Varying a nanobody against a Brassica Bet v I/major latex protein

A tryptophan, set in a helix among smaller nonpolar and charged neighbors, is the most distinctive residue of this site. The target is a Bet v I/major latex protein domain-containing protein from Brassica, possibly just one domain of it, and the binder is a 119-residue nanobody. All structures and effects here are computed rather than measured.

Target sequence: MGLSGVLHVEVEVKSPAEKFWVALGDGSPLVKVSAERIETVDLENKSMTYSIIGGEMLEYYKTFKGTITVTPKGGGSILKWSAEFEKTGHEIEDPHVIKDFAVKNFKEIDEYLLKQSSV

Starting binder: QVQLQESGGGLVQSGGSLRLSCAASRNILFFLTIGWYRQAPGNQRELVASITNTGSTNYVDSVKGRFTISRDIAENTVYLQMNSLNPEDTAVYYCKGTRPGDDEDYDYWGKGTQVTVSS

Here is the predicted structure of the unmutated complex.
């Protein structure tokens, strides 16, 4: 009976991995994160880890670390998101809402990049 | 777009010290390297010091023991502490960041800051 958990999801997007990775690192206006700190960046594998360091999330999770990895697939990419977390109490749900938000953000970034390229 | 902004240059007497700052518009962990280069009139731009994504540092022999490159990841800033300055250190100092690319790396340069060491 632990308070710790892991979530993960993969999202296929149309933008090439290098462009998507650059957008993540550039802090595009469409990459909206509230109170987070980037912990590590693996440039060779296009992977980054971040933690939530403030805001209302800390009422529910003592710790929350997300990892985003961008992998080429054909002309597009696979975005792998995972989270390691520790809940503040047993009644706290796994952070599926945060997962769903991350998926939505990835798709919004992809749409932005595709429109930029076509113009 | 990625921007690098130098500051901290100026006029200083021989034997004095200056600290240069290079503020990045993006998280500095996304650069493969960030470094300081300098160019005196009539000379080629030369490397002074660099720091990698993992924190490894490199210095040209003429500045070892006098200059220290460091970084503050939370502030997205790279510093060059210059001690025991002599007139031969007079130059425009440029910050350069290198980001990895698929075919070739991307180089980003600041506009430079003048350092003048009087005898």
């Amino acid at each position: 009976m632990g308070l710790s958990g892991v979530l993960h999801v993969e999202v296929e997007v149309k933008s090439p991995a290098e462009k998507f990775w650059v957008a993540l690192g550039d802090g595009s206006p469409l990459v909206k994160v509230s109170a987070e700190r980037i912990e590590t960046v693996d440039l060779e594998n296009k992977s980054m880890t971040y933690s939530i360091i403030g805001g209302e999330m800390l009422e529910y999770y003592k710790t929350f670390k997300g990892t985003i990895t961008v992998t080429p697939k054909g002309g597009g990419s696979i975005l792998k998101w995972s989270a390691e977390f520790e809940k503040t109490g047993h009644e706290i749900e796994d952070p599926h809402v945060i997962k769903d938000f991350a998926v939505k953000n990835f798709k919004e970034i992809d749409e932005y990049l595709l429109k930029q390229s076509s113009v | 777009q990625v921007q690098l902004q130098e500051s901290g240059g100026g006029l200083v007497q021989s034997g004095g010290s200056l600290r240069l700052s290079c503020a990045a518009s993006r998280n500095i962990l996304f650069f493969l390297t960030i470094g300081w280069y300098r160019q005196a009139p009539g000379n080629q731009r030369e490397l002074v010091a660099s720091i990698t994504n993992t924190g490894s540092t490199n210095y040209v022999d003429s500045v070892k023991g006098r200059f220290t490159i460091s970084r503050d990841i939370a502030e997205n800033t790279v510093y060059l502490q210059m001690n025991s300055l002599n007139p031969e250190d007079t130059a425009v100092y440029y910050c350069k960041g290198t980001r990895p690319g698929d075919d070739e790396d991307y180089d980003y340069w600041g506009k430079g800051t003048q350092v003048t060491v009087s005898s």

Numbering is sequential along each chain, with no antibody scheme applied. At the outset, binder F30 in CDR1 rests against that tryptophan, W21, and target G25, I38, V41 and M48. Binder R26 and R99 form salt bridges with target D26, while binder L32, N53 and P100 gather around target L43. Each variant is made from, and compared with, the best design so far, called the incumbent.

1. For the variant with L to K at position 32, binding to the target probably improves. In CDR1, the leucine lies against target L43, which the lysine only grazes. Lysine may suit a partly exposed position, but the contacts do not explain the gain. This variant becomes the incumbent.

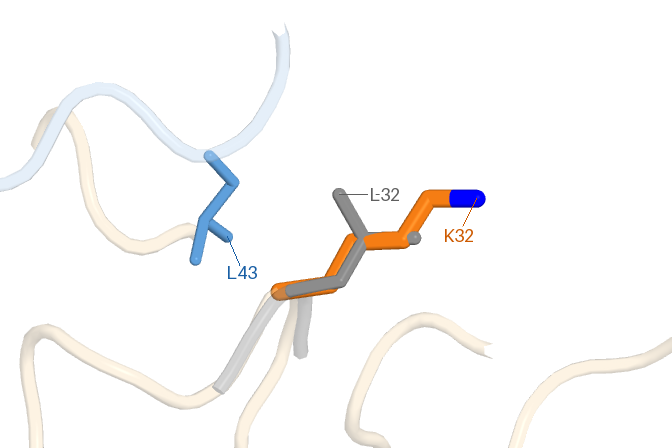
L to K at position 32 near target L43, with the old side chain gray, the new one orange and target residues blue. Here and below, any dashes link polar atoms that lie close in one sampled model; the text counts only contacts that most of the models share.

2. The variant with N to S at position 53, P to R at 100 and E to K at 104 is predicted to engage the target far less strongly than the incumbent. No reliable binding arrangement emerges. In the incumbent, N53 of CDR2 hydrogen-bonds to the backbone of target V41 and joins P100 against target L43, while E104 makes no lasting contact. Disturbing both partners of L43 may be costly.

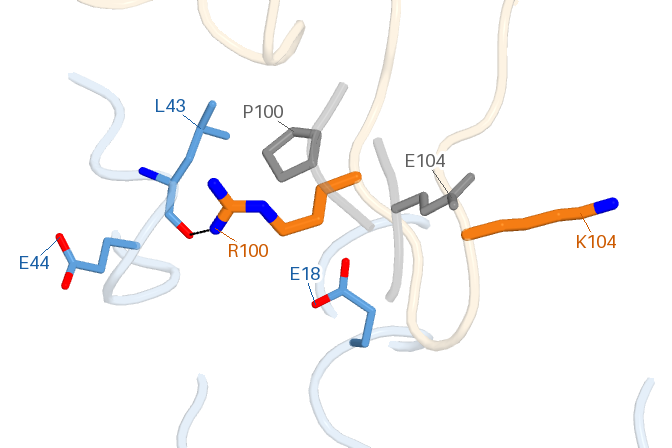
P to R at position 100 and E to K at 104, with target E18, L43 and E44.

3. With P to A at position 100, predicted binding stays level. The smaller CDR3 side chain loses touch with target L43, while binder D102 gains a salt bridge to target K46. Either the proline contributes little or the new bridge compensates. The incumbent stays.

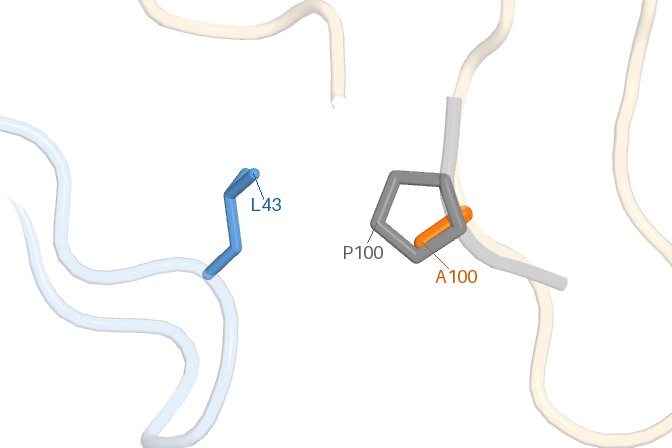
P to A at position 100, with target L43.

4. With L to G at position 29, F to Y at 30 and N to M at 53, this binder is expected to grip the target far worse. Its position becomes uncertain. Glycine removes the side chain covering target I38 and V41, tyrosine brings a hydroxyl to a nonpolar patch, and methionine lacks asparagine's hydrogen-bonding amide. Any of these could be responsible.

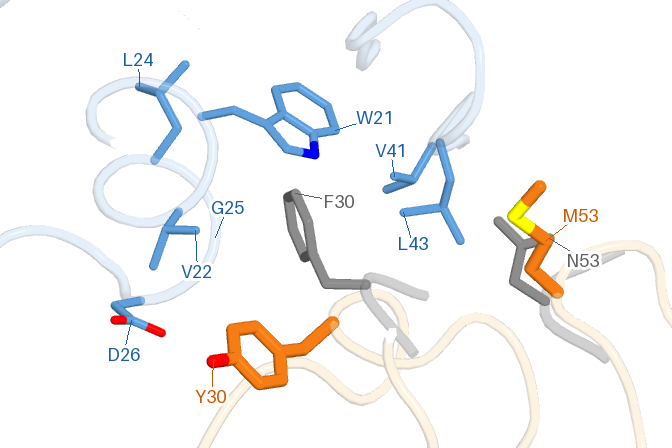
F to Y at position 30 and N to M at 53, overlaid on the earlier pose with target W21, G25, V41 and L43.

5. As for R to N at position 26, the binder ends up binding better in the prediction. This CDR1 residue trades its salt bridge with target D26 for a hydrogen bond to the backbone of target G25. A short amide plausibly fits well here, and binder R99 still pairs with D26. The change is carried forward.

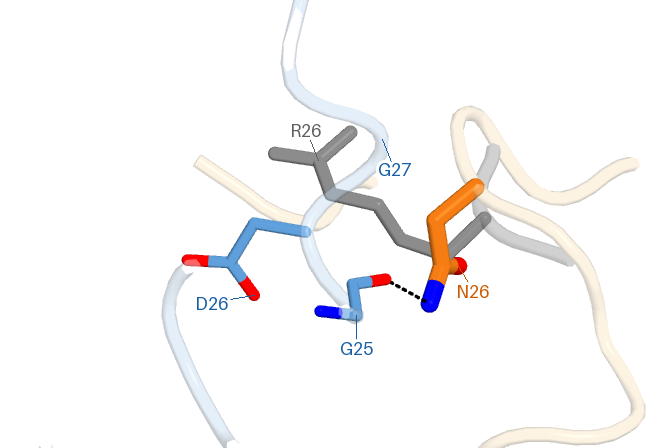
R to N at position 26, with target G25, D26 and G27.

6. N to H at position 26 merits a look, because it is predicted to impair binding. Histidine leans on target D26 but loses the bond to G25. Hydrogen bonds also vanish in CDR3, from binder R99 to target V22 and from binder D102 and Y106 to target E18. In this setting the ring seems to unsettle both loops, and N26 stays.

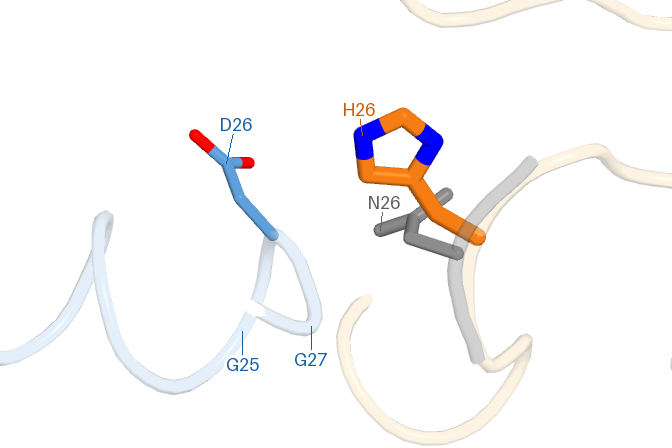
N to H at position 26, with target G25, D26 and G27.

7. For the variant with F to M at position 30, P to V at 100 and G to F at 101, binding probably persists unchanged. Methionine keeps target W21 and G25 but misses I38, V41 and M48. Valine leaves target L43, and hydrogen bonds from binder N26, R99 and Y106 disappear. The new F101 spreads over target E18, K19 and V22, perhaps offsetting these losses. The incumbent remains.

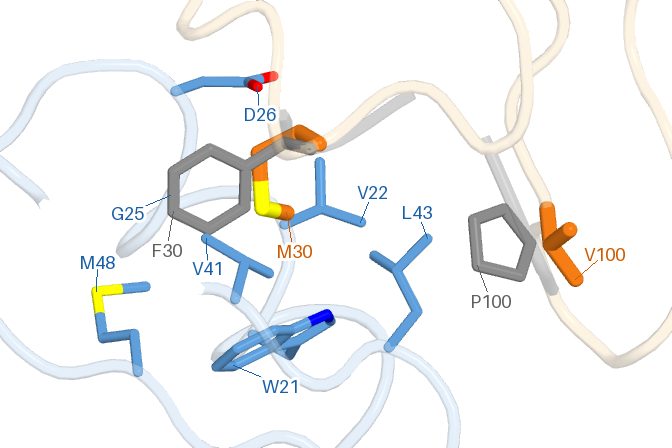
F to M at position 30 and P to V at 100, with target W21, G25, V41, L43 and M48.

8. The variant with N to I at position 27, R to L at 99 and Y to E at 106 is modelled to engage the target far less strongly than the incumbent. The binder shifts, and residue 27 moves from target I38 to G25. L99 and E106 make no lasting contact, giving up arginine's links to target V22, G25 and D26 and tyrosine's to E18 and V22. CDR3 apparently loses much of its hold on the helix.

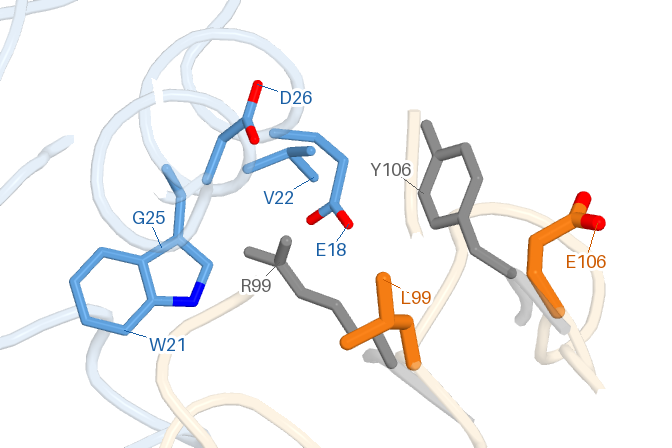
R to L at position 99 and Y to E at 106, with target E18, V22, G25 and D26.

9. With N to I at position 26, N to R at 53 and R to K at 99, predicted binding falls sharply. The complex has no dependable geometry. Isoleucine cannot make the side-chain bond to target G25, arginine may crowd target L43, and lysine keeps a positive charge but offers less varied hydrogen bonding. These effects cannot be separated.

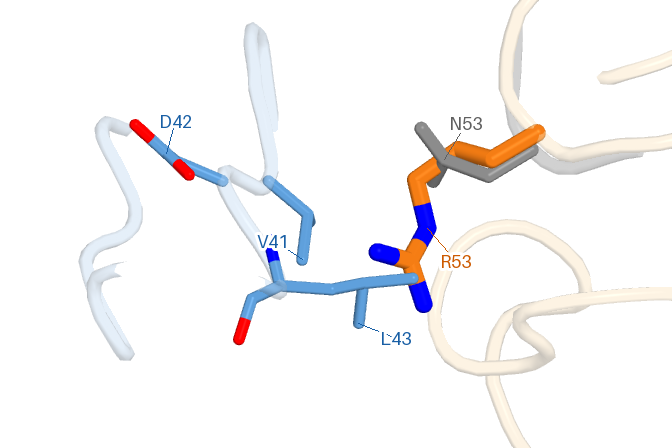
N to R at position 53, overlaid on the earlier pose with target V41, D42 and L43.

10. With L to I at position 29, F to E at 31 and R to S at 99, this binder is expected to grip far worse. It finds no convincing placement. L29 covers target V41 in the incumbent, whereas F31 merely brushes L43. Serine's inability to form the salt bridge with target D26 is one possible cause.

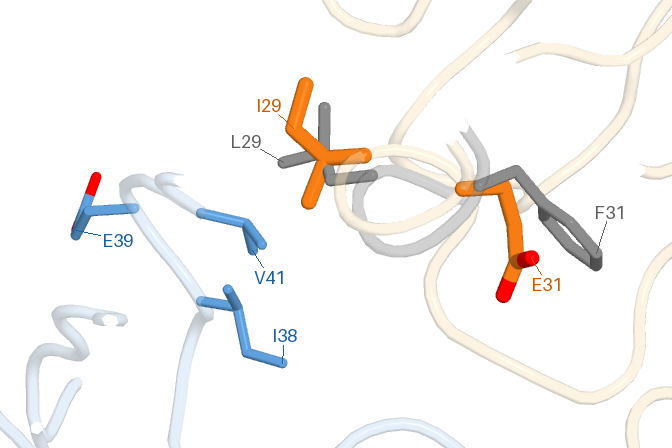
L to I at position 29 and F to E at 31, overlaid on the earlier pose with target I38, E39 and V41.

11. As for N to W at position 53, G to Y at 101 and D to Y at 102, the binder ends up with much weaker predicted binding. Its orientation is unresolved. Large rings replace small residues beside target L43 and E18, and binder D102's salt bridge to target K46 becomes impossible. Crowding is plausible, although position 101 accepts phenylalanine in variant 7.

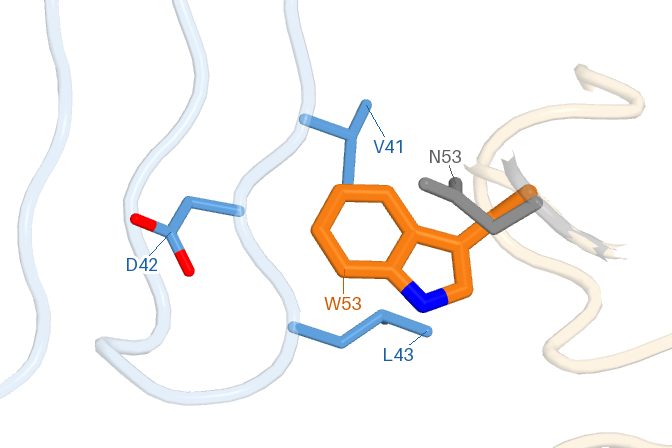
N to W at position 53, with target V41, D42 and L43.

12. N to W at position 53, R to S at 99 and Y to T at 106 merit a look, because together they greatly impair predicted binding. Again no arrangement is trustworthy. Bulk is added beside target L43, while two long side chains reaching target E18, V22 and D26 are shortened, so both parts of the site may suffer.

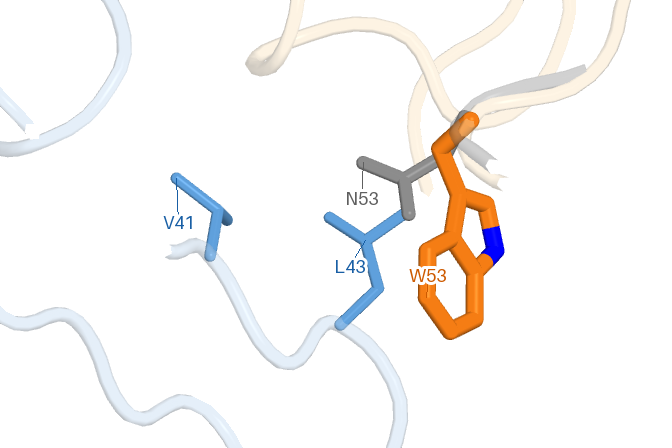
N to W at position 53, overlaid on the earlier pose with target V41 and L43.

13. For the variant with S to T at position 56, binding probably stays as it is. Neither CDR2 side chain makes steady contact with the target, so the added methyl group has little to act on. Variant 5 remains the incumbent.

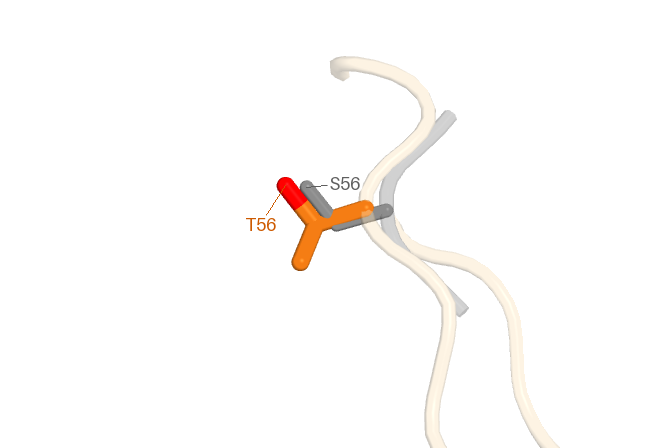
S to T at position 56, with no target residue close enough to draw.

14. The variant with N to H at position 26, T to S at 54 and Y to E at 106 is predicted to engage the target more strongly than the incumbent. Histidine again exchanges the bond to target G25 for contact with D26, and neither S54 nor E106 touches the target steadily. Binder K32 settles against target L43. Hydrogen bonds to target E18 and V22 are lost, but binder D102 also escapes the like charge of E18, which may help. Histidine alone is unfavorable in variant 6, so context evidently matters. All three changes are carried forward.

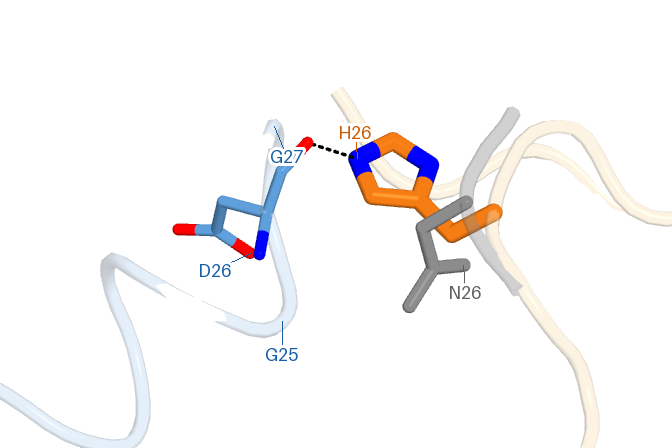
N to H at position 26, with target G25, D26 and G27.

15. With L to E at position 29, F to H at 30 and D to K at 102, predicted binding drops steeply. No well-defined complex results. Polar groups replace those covering target W21, L24 and V41, where shedding water would be costly. Lysine might also repel target K19, which D102 touches in the incumbent.

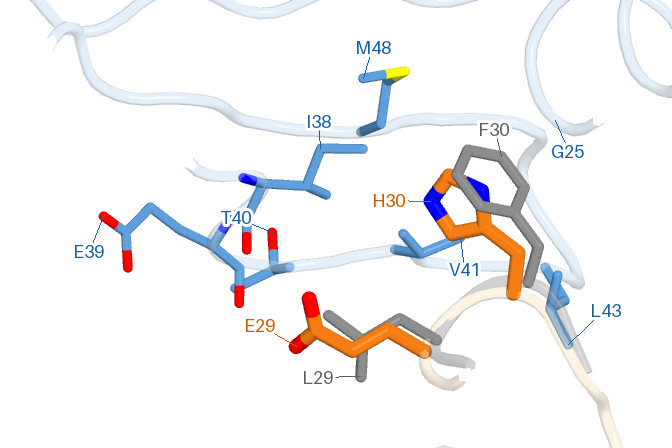
L to E at position 29 and F to H at 30, overlaid on the earlier pose with target I38, V41 and M48.

16. With F to S at position 30, K to N at 32 and D to A at 102, this binder is expected to grip far worse. Its placement is unreliable. All three side chains shrink, probably reducing contact with target W21, L43 and K19, respectively. Losing the phenyl ring is a likely contributor, though not tested alone.

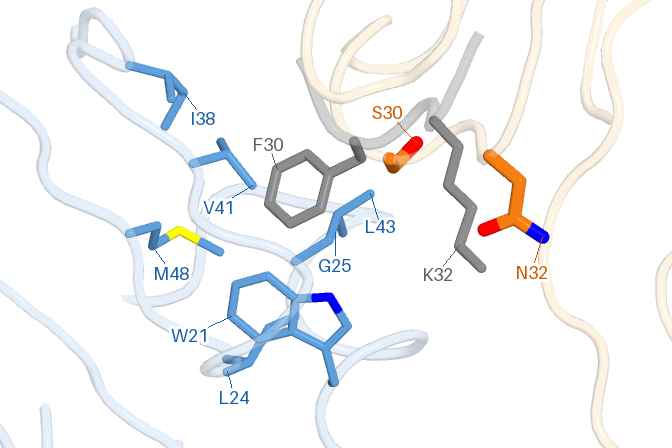
F to S at position 30 and K to N at 32, with target W21, L24, V41 and L43.

17. As for L to I at position 29, F to W at 30 and D to E at 102, the binder ends up binding far worse in the prediction. Yet I29 still meets target V41, E102 still meets K19, and W30 keeps the phenylalanine's partners while adding M48. The contacts do not explain the loss, and chemically similar replacements need not be harmless.

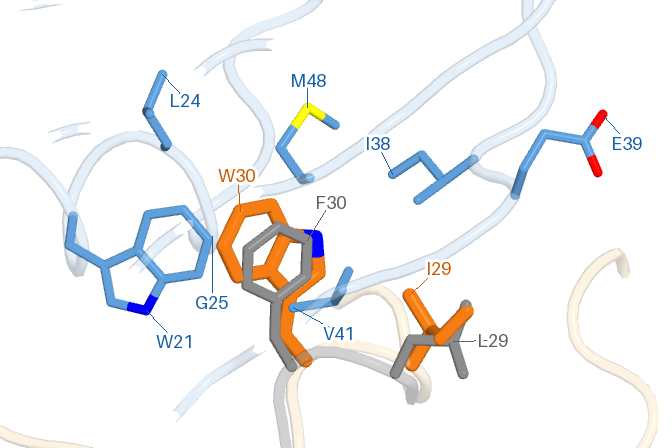
L to I at position 29 and F to W at 30, with target W21, L24, V41 and M48.

18. H to R at position 26, F to D at 31 and D to S at 102 merit a look, because together they improve predicted binding. Arginine restores the salt bridge with target D26, and binder R99 gains a hydrogen bond to the backbone of target G25. D31, like the phenylalanine, only skims target L43, while S102 lightly touches E18, K19 and V22. A better charge match with the acidic helix may contribute, though no change can be credited alone. This variant becomes the incumbent.

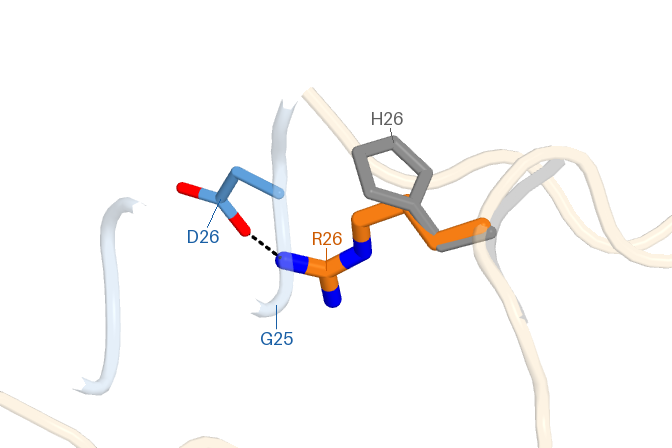
H to R at position 26, with target G25 and D26.

19. For the variant with F to L at position 30, N to M at 53 and S to W at 102, binding probably deteriorates severely. The binder has no clear resting place. Leucine offers target W21 less surface, methionine cannot reproduce the amide's bond to target V41, and tryptophan may crowd the helix. The incumbent stands.

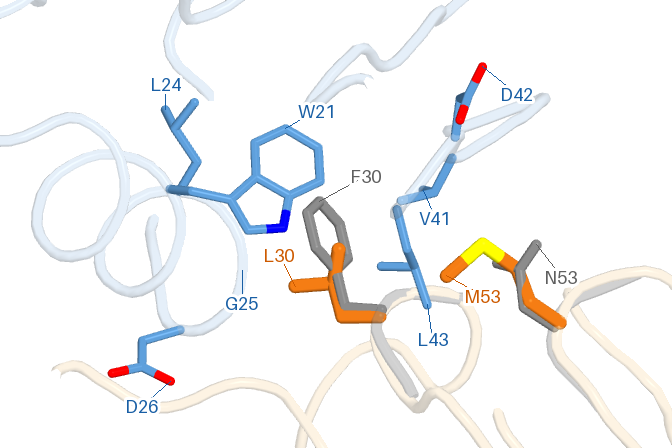
F to L at position 30 and N to M at 53, overlaid on the earlier pose with target W21, V41 and L43.

Variant 18 is the best design overall, with a confidently modelled interface and far better predicted binding than the start. It carries D31, K32, S54, S102 and E106, and position 26 has returned to arginine.

Final binder: QVQLQESGGGLVQSGGSLRLSCAASRNILFDKTIGWYRQAPGNQRELVASITNSGSTNYVDSVKGRFTISRDIAENTVYLQMNSLNPEDTAVYYCKGTRPGSDEDEDYWGKGTQVTVSS

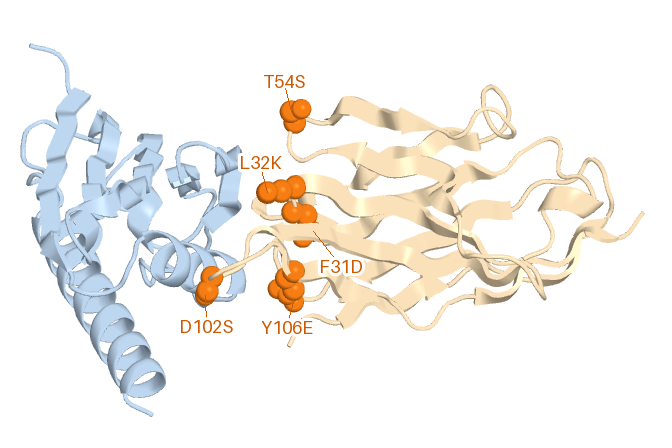
The final complex, with the target pale blue, the binder pale orange and side chains that differ from the start as orange spheres.

For this target, the predictions favor a nonpolar center with polar attachments around it. Binder F30 covers target W21, L24, G25 and V41, while L29 and N27 extend the contact to I38. Binder N53 supplies a compact amide that bonds to the backbone of V41 and flanks L43 alongside K32 and the replaceable P100. Binder R99 bonds to the helix backbone at G25. Position 26 does well with either asparagine reaching G25 or arginine pairing with D26, depending on the rest of the design. Positions 31 and 106 can do without aromatic rings, and a small neutral residue at 102 suits the surface near target E18.

The predictions discourage polar or tiny residues at 29 and 30, and replacing N53 or R99. Every variant altering 29, 53 or 99 fares far worse, as do all those altering 30 except the one with methionine. Each of these carries several changes, however, so the case against any single substitution remains an inference.